# Binder substitutions against bacterial ribosomal protein bL9, round by round

The target is the large ribosomal subunit protein bL9 from bacteria.

Target sequence: MKIILLKDVEKLGKKGEIKEVADGYARNFLIPNKKAILATKNEIIKLEEQKEIKAQQAEQELSKYQQIATQLDGLELEILAKVGEEEKLFGTVTANQIVEKLKEQGIEVQKNQIKLKDPIKELGEYEINIEFPHNLEANIKVIVVKEEKGKAKHEEN

Starting binder: MKRLEEFEIEYKGERIRVRRISLQFVDLVAFLIYRFRYRGKAYIVPAVFAYNDEEELEERAEEILKRIKEKIREALQ

Backbone model:
């Protein structure tokens, strides 16, 4: 029996693949559990139409982010920070600060698009991944450098 | 399928080397992300196709490459 997989099935195939399987396996397991449907000519045509619609929708969505990703990739972003001993920051550099710095350069990103697991706690250079829908990504370099201005008022906090 | 991983195009008399930085299959479509540099500026160009495995991409690689090159030229304009 030819079937179209509706989802990934271990040791059989991936969603959207057409497979030949034993009739009992299809009728008693795959189809009842909504893992597959019969691969009729009409269902194959529907599948191809669905794939094209999904591709068109994804391309439209990605066009919004393409210019932003191009602006971001390879960008070096300098953030001034106050330091204590051994290049350790008094505070941290967060995703919000990166968003604010990018906004100052006319680049709008959302906090959740910045992949920063832990706030930055030391001076140095950090490669930061920025993710957009449908696996579109860019990488920026965040350069955390020492701030060299007045110090007495900041130490009171 | 090296021709989809790295290739060159010509734009305004200059040759541009283009490299694929990502290939992923998600929800019945293929997402390909390309990167190149032109006159000191980096470009990121996504391409999306209604194919869900590498075999389909290889069967149509010549057509796919043509469309990717068109998208790259559009990004340069």
């Amino acid at each position: 029996m030819k079937i179209i997989l509706l989802k990934d099935v271990e040791k059989l195939g991936k969603k959207g693949e057409i497979k030949e399987v034993a009739d009992g396996y299809a009728r008693n397991f795959l189809i009842p559990n909504k893992k597959a449907i019969l691969a009729t000519k009409n269902e194959i045509i529907k599948l191809e139409e669905q794939k094209e619609i999904k591709a068109q929708q994804a391309e439209q969505e990605l066009s919004k982010y393409q210019q932003i990703a191009t602006q971001l990739d390879g960008l070096e972003l300098e953030i001034l920070a106050k330091v204590g001993e051994e290049e350790k920051l008094f505070g941290t550099v967060t995703a919000n600060q990166i968003v604010e710095k990018l906004k100052e350069q006319g680049i709008e990103v959302q906090k959740n698009q910045i992949k920063l697991k832990d706030p930055i706690k030391e001076l140095g250079e950090y490669e930061i991944n920025i993710e957009f829908p449908h696996n579109l990504e860019a990488n920026i370099k965040v350069i955390v450098v020492k701030e060299e201005k007045g110090k007495a008022k900041h130490e009171e906090n | 399928m090296k021709r989809l991983e790295e290739f060159e195009i010509e734009y305004k008399g200059e040759r541009i080397r283009v490299r694929r930085i990502s290939l992923q299959f998600v929800d019945l479509v293929a997402f390909l992300i390309y990167r190149f540099r032109y006159r000191g500026k980096a470009y990121i160009v996504p391409a999306v196709f209604a194919y869900n495995d590498e075999e389909e991409l290889e069967e149509r690689a010549e057509e796919i490459l043509k469309r990717i090159k068109e998208k790259i030229r559009e990004a340069l304009q």

Every structure and every outcome below is a model's prediction; none of it has been measured in an experiment.

## Loops and strands facing the Lys51 helix

The first round makes four substitutions in the binder: D27R, V48A, A50S and D53L. Together they are expected to hurt badly, so the starting design stays the incumbent. In the incumbent, Asp27 forms salt bridges with the target's Lys15 and Lys54, while Arg27 has no lasting contact. A likely reason is charge, since arginine is as positive as those lysines. Ala48 also keeps Glu59 but loses Ala55. Ser50 gains a hydrogen bond to Glu52, which evidently doesn't compensate.

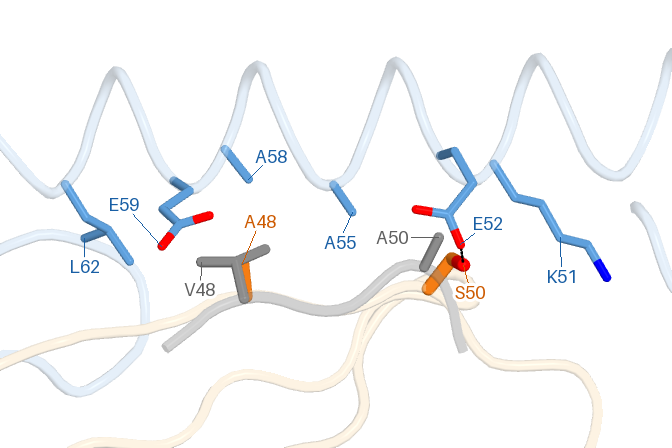
Close-up of V48A and A50S, with old side chains gray, new ones orange and target residues blue, including Lys51, Ala55 and Glu59. Only one of the repeated predictions is pictured each time, with dashes for its possible hydrogen bonds; only those that persist from model to model count as bonds in the text.

Next come L28E, F31Y, I33V and Y43L, spread over a loop and strands 3 and 4. The set is expected to reduce affinity, and the incumbent stays. Leu28 packs against Gly16, Leu47, Lys51 and Lys54; Glu28 touches only Lys15. The loss of that greasy contact probably matters, though the four changes can't be separated. Tyr31 and Val33 keep their predecessors' contacts, while Leu43 loses Thr70.

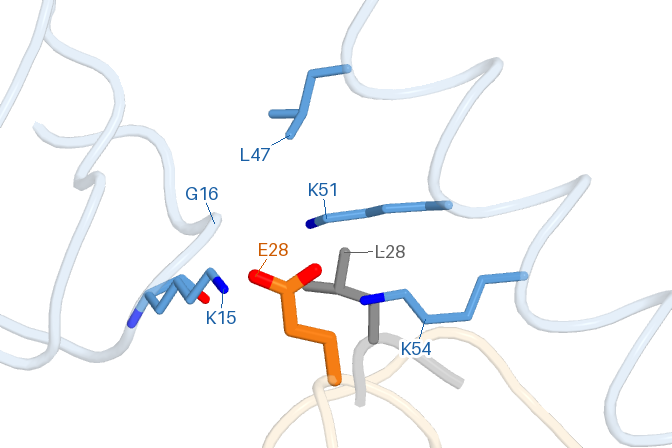
Close-up of L28E beside target residues Lys15, Gly16, Leu47, Lys51 and Lys54.

K41R and Y43D both sit on strand 4. This pair is expected to hurt badly and isn't carried forward. In the incumbent, Tyr43 packs on the target's Thr70 and Lys41 only grazes it. The model can't place the double variant reliably, so its new contacts can't be read. One plausible factor is the swap of a large aromatic ring for a small, charged aspartate.

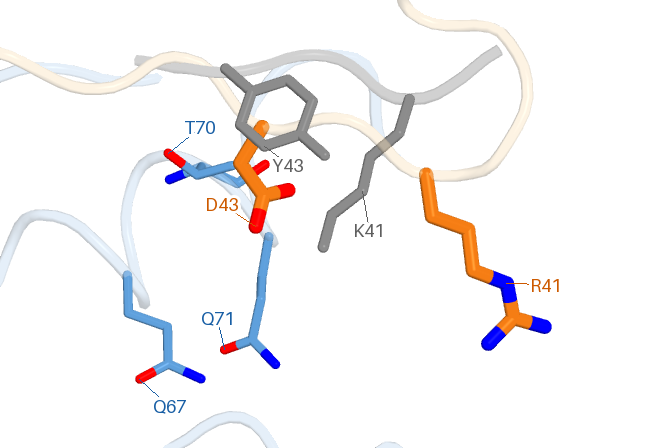
Close-up of Y43D and K41R, with the variant laid onto the earlier design's pose, near target residues Gln67, Thr70 and Gln71.

Round four pairs Q24Y on strand 2 with F49Y on strand 4. A large drop in affinity is expected, and the incumbent is unchanged. Gln24 and Phe49 make only slight contact with the target's Asn135 and Ala55, respectively. Again there is no trustworthy pose for the variant, and the old contacts don't explain so large a loss.

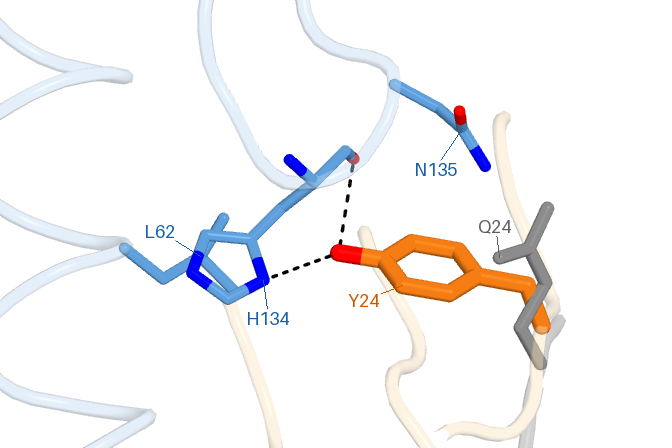
Close-up of Q24Y near target residues Leu62, His134 and Asn135.

## Strand 4 and its neighbouring loops

I44F is a single substitution on strand 4, and it is expected to leave affinity about the same. The incumbent keeps Ile44. That residue packs on Ala69, Thr70 and Asp73, and its backbone hydrogen-bonds to Thr70. Phe44 shifts to Leu136 and Glu137, with its backbone now bonded to Gln66. The inference is that one greasy set of contacts roughly replaces another.

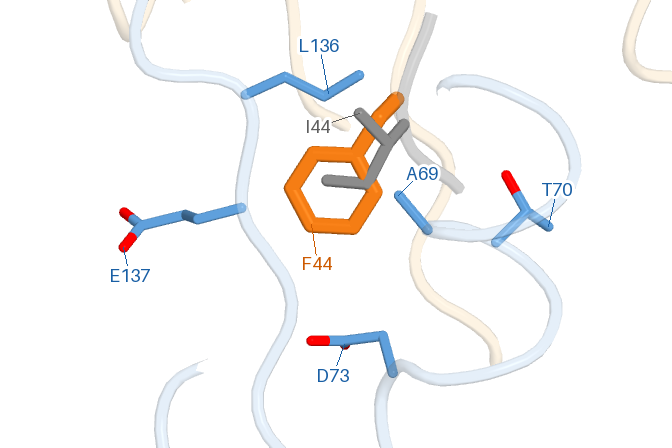
Close-up of I44F with target residues Ala69, Thr70, Asp73, Leu136 and Glu137.

The next round combines R3E, in a loop, with P46Q on strand 4. It is expected to hurt badly, leaving the incumbent in place. Residue 3 touches nothing on the target in either version. Gln46 still packs on Leu62 and Gln66 and even adds a hydrogen bond to the backbone of Leu62. Perhaps a polar side chain is a poor fit beside that leucine, but R3E came along too, so the cause stays open.

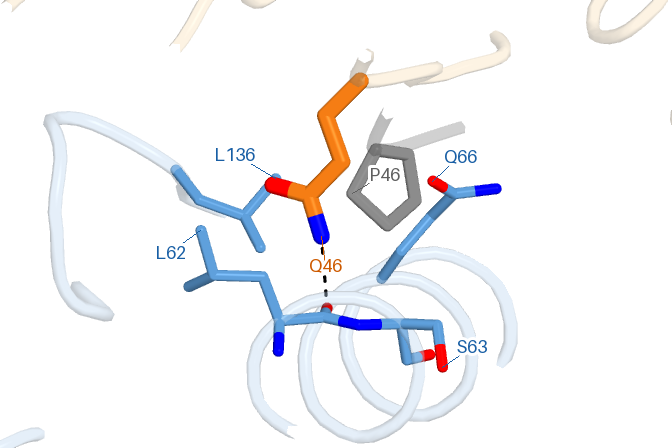
Close-up of P46Q with target residues Leu62, Ser63, Gln66 and Leu136.

D27Y and A50R change two loop positions at once. Affinity is expected to fall a long way, and neither is kept. Tyrosine has no negative charge to offer Lys15 and Lys54, which may be part of the problem, as it may be for Arg27. Ala50 packs on Lys51, where arginine brings a second positive charge. The model gives no dependable pose, so the actual contacts remain unknown.

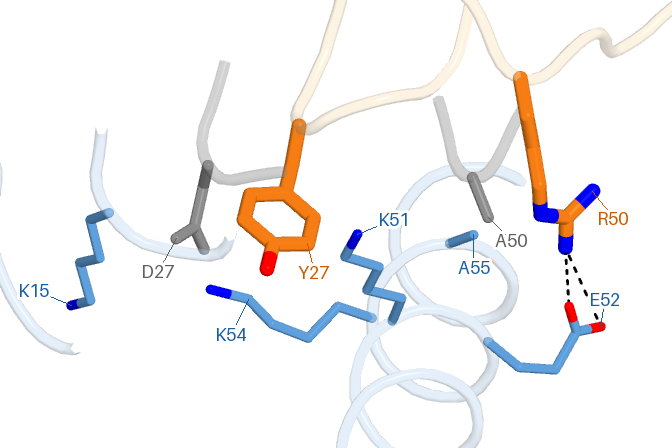
Close-up of A50R and D27Y near target residues Lys15, Lys51, Glu52, Lys54 and Ala55.

A50P and Y51I are neighbours in the loop after strand 4. This pair is expected to help, and both substitutions are carried into a new incumbent. Ala50 touches only Lys51, whereas Pro50 packs on Lys51, Glu52 and Ala55. The larger nonpolar surface is a reasonable explanation. Residue 51 has no lasting target contact before or after, so its share is unclear.

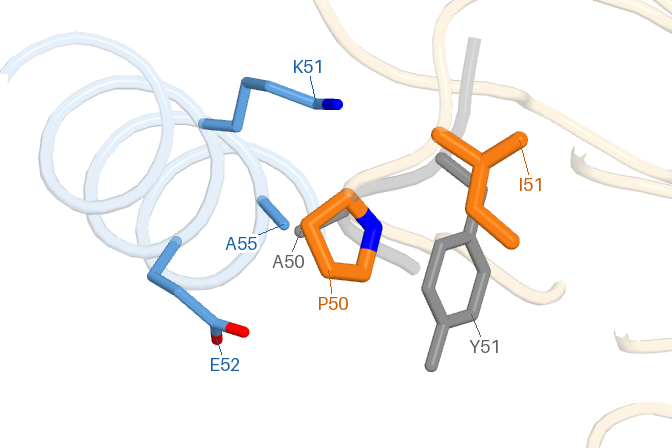
Close-up of A50P and Y51I with target residues Lys51, Glu52 and Ala55.

## Strand 4 and helix 1

V45H, alone on strand 4, is expected to make little difference, and Val45 remains. Valine only brushes the target's Gln66, while His45 forms a hydrogen bond to it. At the same time, the binder's Val48 loses its packing on Ala58. The gain and the loss may roughly cancel.

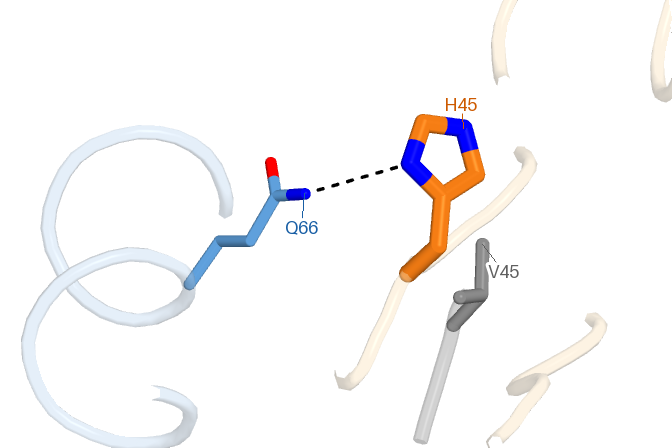
Close-up of V45H beside target residue Gln66.

Four substitutions follow: I21L on strand 2, P46V on strand 4, D53G in a loop and A75W on helix 1. As a set they are expected to enhance affinity, and all four join the incumbent. Val46 keeps Leu62 and Gln66, adds Leu136, and gains a backbone hydrogen bond to Gln66. Trp75 now packs on Gln67 and Thr70, where alanine made only slight contact with Gln66. Gly53 no longer places a negative charge near Glu17. More nonpolar contact is the likeliest reason, but no single change can take the credit.

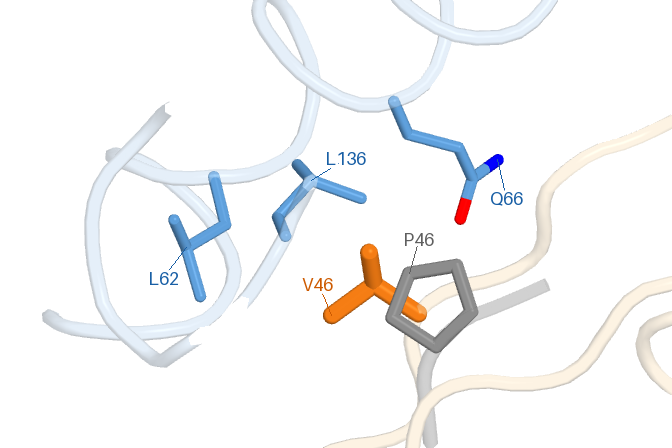
Close-up of P46V with target residues Leu62, Gln66 and Leu136.

I44F returns, now tested on the new incumbent. Once more it is expected to leave affinity about level, and Ile44 stays. This time Phe44 keeps Ala69, Asp73 and the backbone bond to Thr70, and adds Leu136. Val46 gives up its own packing on Leu136, so the extra ring may simply take over surface that was already covered.

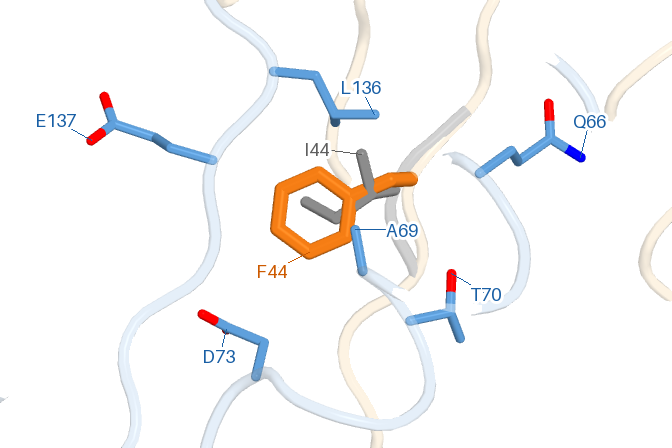
Close-up of I44F with target residues Gln66, Ala69, Thr70, Asp73, Leu136 and Glu137.

Y43K on strand 4 is paired with E56A on helix 1. The pair is expected to hurt, and the incumbent holds. Glu56 sits close to the like-charged Glu48 but also forms a salt bridge with Lys51; Ala56 has neither. Losing the attraction to Lys51 probably costs more than the relief from Glu48 returns. Lys43 also makes less of Thr70 than tyrosine does, so the blame may be shared.

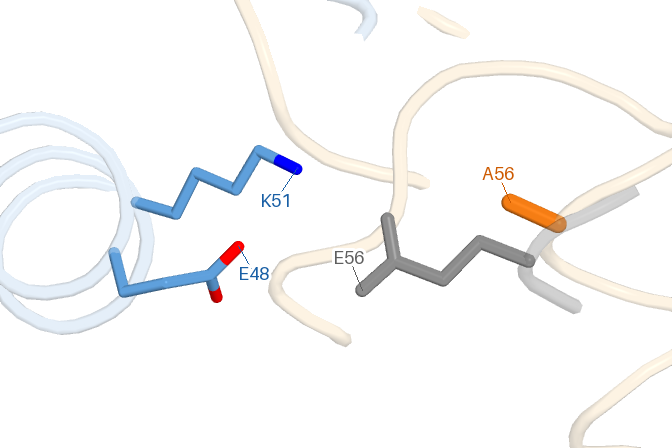
Close-up of E56A with target residues Glu48 and Lys51.

V45L is another single substitution on strand 4. It is expected to help, and Leu45 enters the incumbent. The contacts don't explain why: leucine brushes Gln66 just as valine does, and Tyr43 even loses its packing on Thr70. Because nothing else changes, the predicted gain does belong to this substitution.

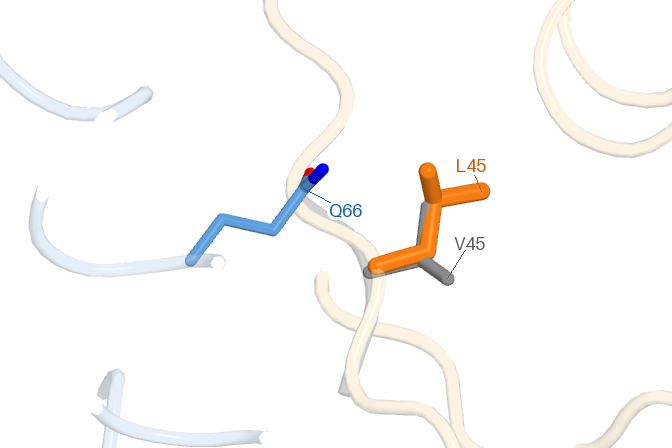
Close-up of V45L beside target residue Gln66.

## The loops with strands 3 and 4

L28I and V48L change a loop and strand 4. Together they are expected to hurt badly, so neither is kept. Ile28 holds the same three residues as Leu28: Gln50, Lys51 and Lys54. Leu48 trades Ala55 for Ala58 and Leu62 while keeping Glu59. Gln24 loses a hydrogen bond to His134, but these modest shifts don't account for the size of the drop.

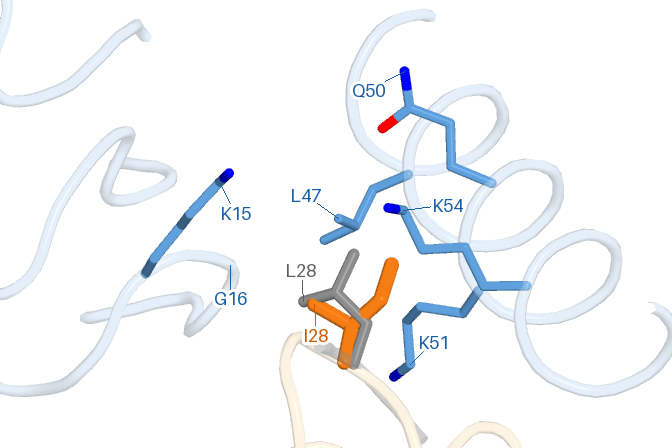
Close-up of L28I with target residues Lys15, Gly16, Leu47, Gln50, Lys51 and Lys54.

The following round makes D27E, K41R, I44V and V48A. A severe loss of affinity is expected, and the incumbent stands. Glu27 keeps the salt bridge with Lys54 but not the packing. Val44 holds its place on Ala69, Thr70 and Asp73. Ala48 again loses Ala55, plausibly because it is too small to reach, although four changes are mixed here.

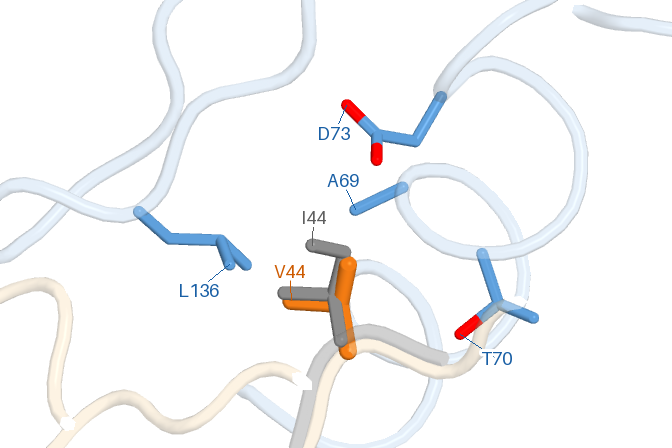
Close-up of I44V with target residues Ala69, Thr70, Asp73 and Leu136.

F31W, I33V, I44P and V46A all fall on strands 3 and 4. The group is expected to hurt badly and is dropped. Trp31 keeps every contact of Phe31. Val33 moves from Leu136 to Asn135, and Pro44 loses the backbone bond to Thr70. Ala46 keeps Leu62 but no longer packs on Gln66 or Leu136. Smaller side chains covering less of the target is one likely factor.

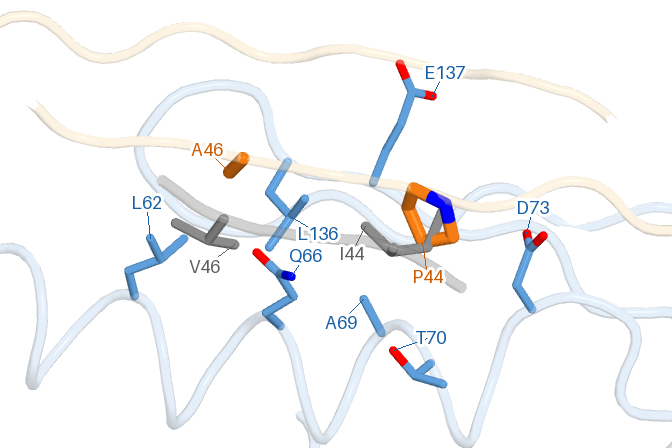
Close-up of I44P and V46A with target residues Leu62, Gln66, Ala69, Thr70, Asp73, Leu136 and Glu137.

I33K and I44M sit on the same two strands. They are expected to reduce affinity, and both isoleucines remain. Lys33 gains a salt bridge with Glu137 and a hydrogen bond to the backbone of Asn135, but leaves Leu136. Met44 packs only on Glu137 and loses the backbone bond to Thr70. It seems that the new charge pairing doesn't repay the lost nonpolar contact.

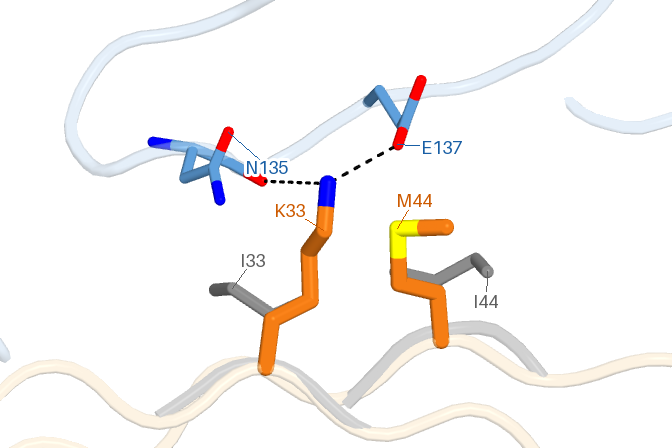
Close-up of I44M and I33K, with the old binder laid onto the new pose, near target residues Asn135 and Glu137.

L28N, K41H, I44L and N52L span two loops and strand 4. The combination is expected to hurt, and the incumbent is unchanged. Asn28 swaps its packing for a hydrogen bond to the backbone of Lys15. Leu52 loses the bond that Asn52 makes to that same backbone, as expected of a nonpolar side chain. Leu44 keeps its contacts and adds Ala138, while Glu56 loses its salt bridge with Lys51.

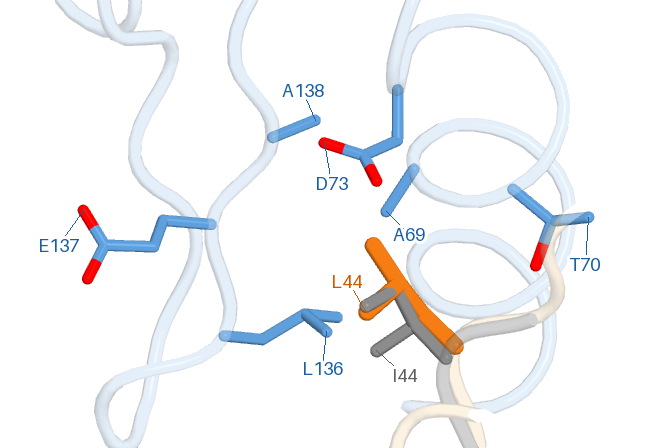
Close-up of I44L with target residues Ala69, Thr70, Asp73, Leu136, Glu137 and Ala138.

R35M on strand 3 joins N52D in the loop. The two are expected to reduce affinity, and neither is adopted. Arg35 forms a salt bridge with the target's Asp73; uncharged methionine can't, and merely grazes it. Asp52 finds a salt bridge with Lys51 but gives up the hydrogen bond to the backbone of Lys15. The lost charge pair at Asp73 is a sensible suspect, not an isolated one.

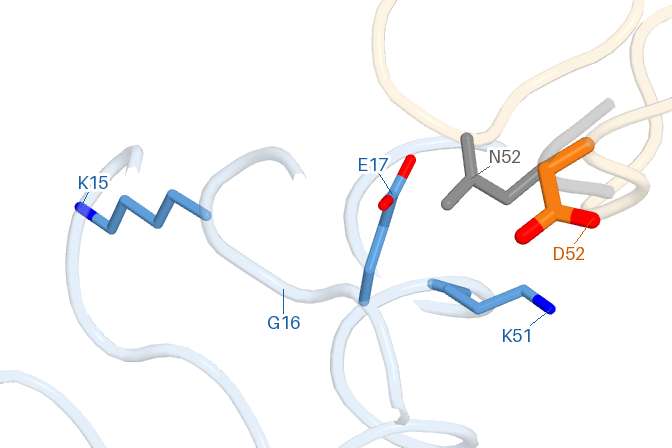
Close-up of N52D with target residues Lys15, Gly16, Glu17 and Lys51.

## The complete complex

The overall best is the incumbent set by V45L. It carries I21L, V45L, P46V, A50P, Y51I, D53G and A75W, and is expected to bind far better than the starting design.

Final binder: MKRLEEFEIEYKGERIRVRRLSLQFVDLVAFLIYRFRYRGKAYILVAVFPINGEEELEERAEEILKRIKEKIREWLQ

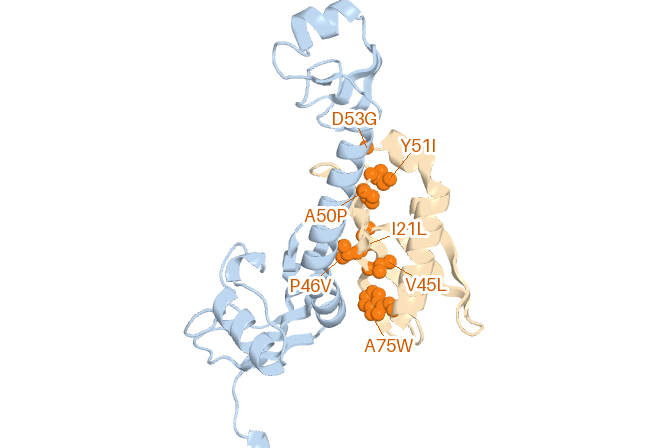
The whole final complex, with the target pale blue, the binder pale orange and the side chains that differ from the start shown as orange spheres.

## What this target wants from a binder

The predictions favor a nonpolar strand face against the target's Ala55, Ala58, Leu62, Gln66 and Leu136. Binder positions 31, 33, 46 and 48 carry it. Phe31, Ile33 and Val48 outlast every set that replaces them, and Val46 arrives in a helpful set, while glutamine and alanine there fall in harmful ones. Position 44 tolerates Ile or Phe. At position 45, leucine is the one helpful change tested alone.

Around that face, charge should be opposite to the target's: Asp27 toward Lys54, Glu56 toward Lys51 and Arg35 toward Asp73. Leu28 and Pro50 supply nonpolar contact near Lys51, and Asn52 suits the backbone of Lys15. Trp75 adds contact from the helix, again as part of a helpful set.

The predictions advise against positive charge at position 27, polar or charged side chains at 28, and trimming 48 to alanine. Most of these lessons come from combined substitutions, so they are leanings, not proofs. A new contact alone is also a weak guide: several sets gain hydrogen bonds or salt bridges and are still expected to bind less well.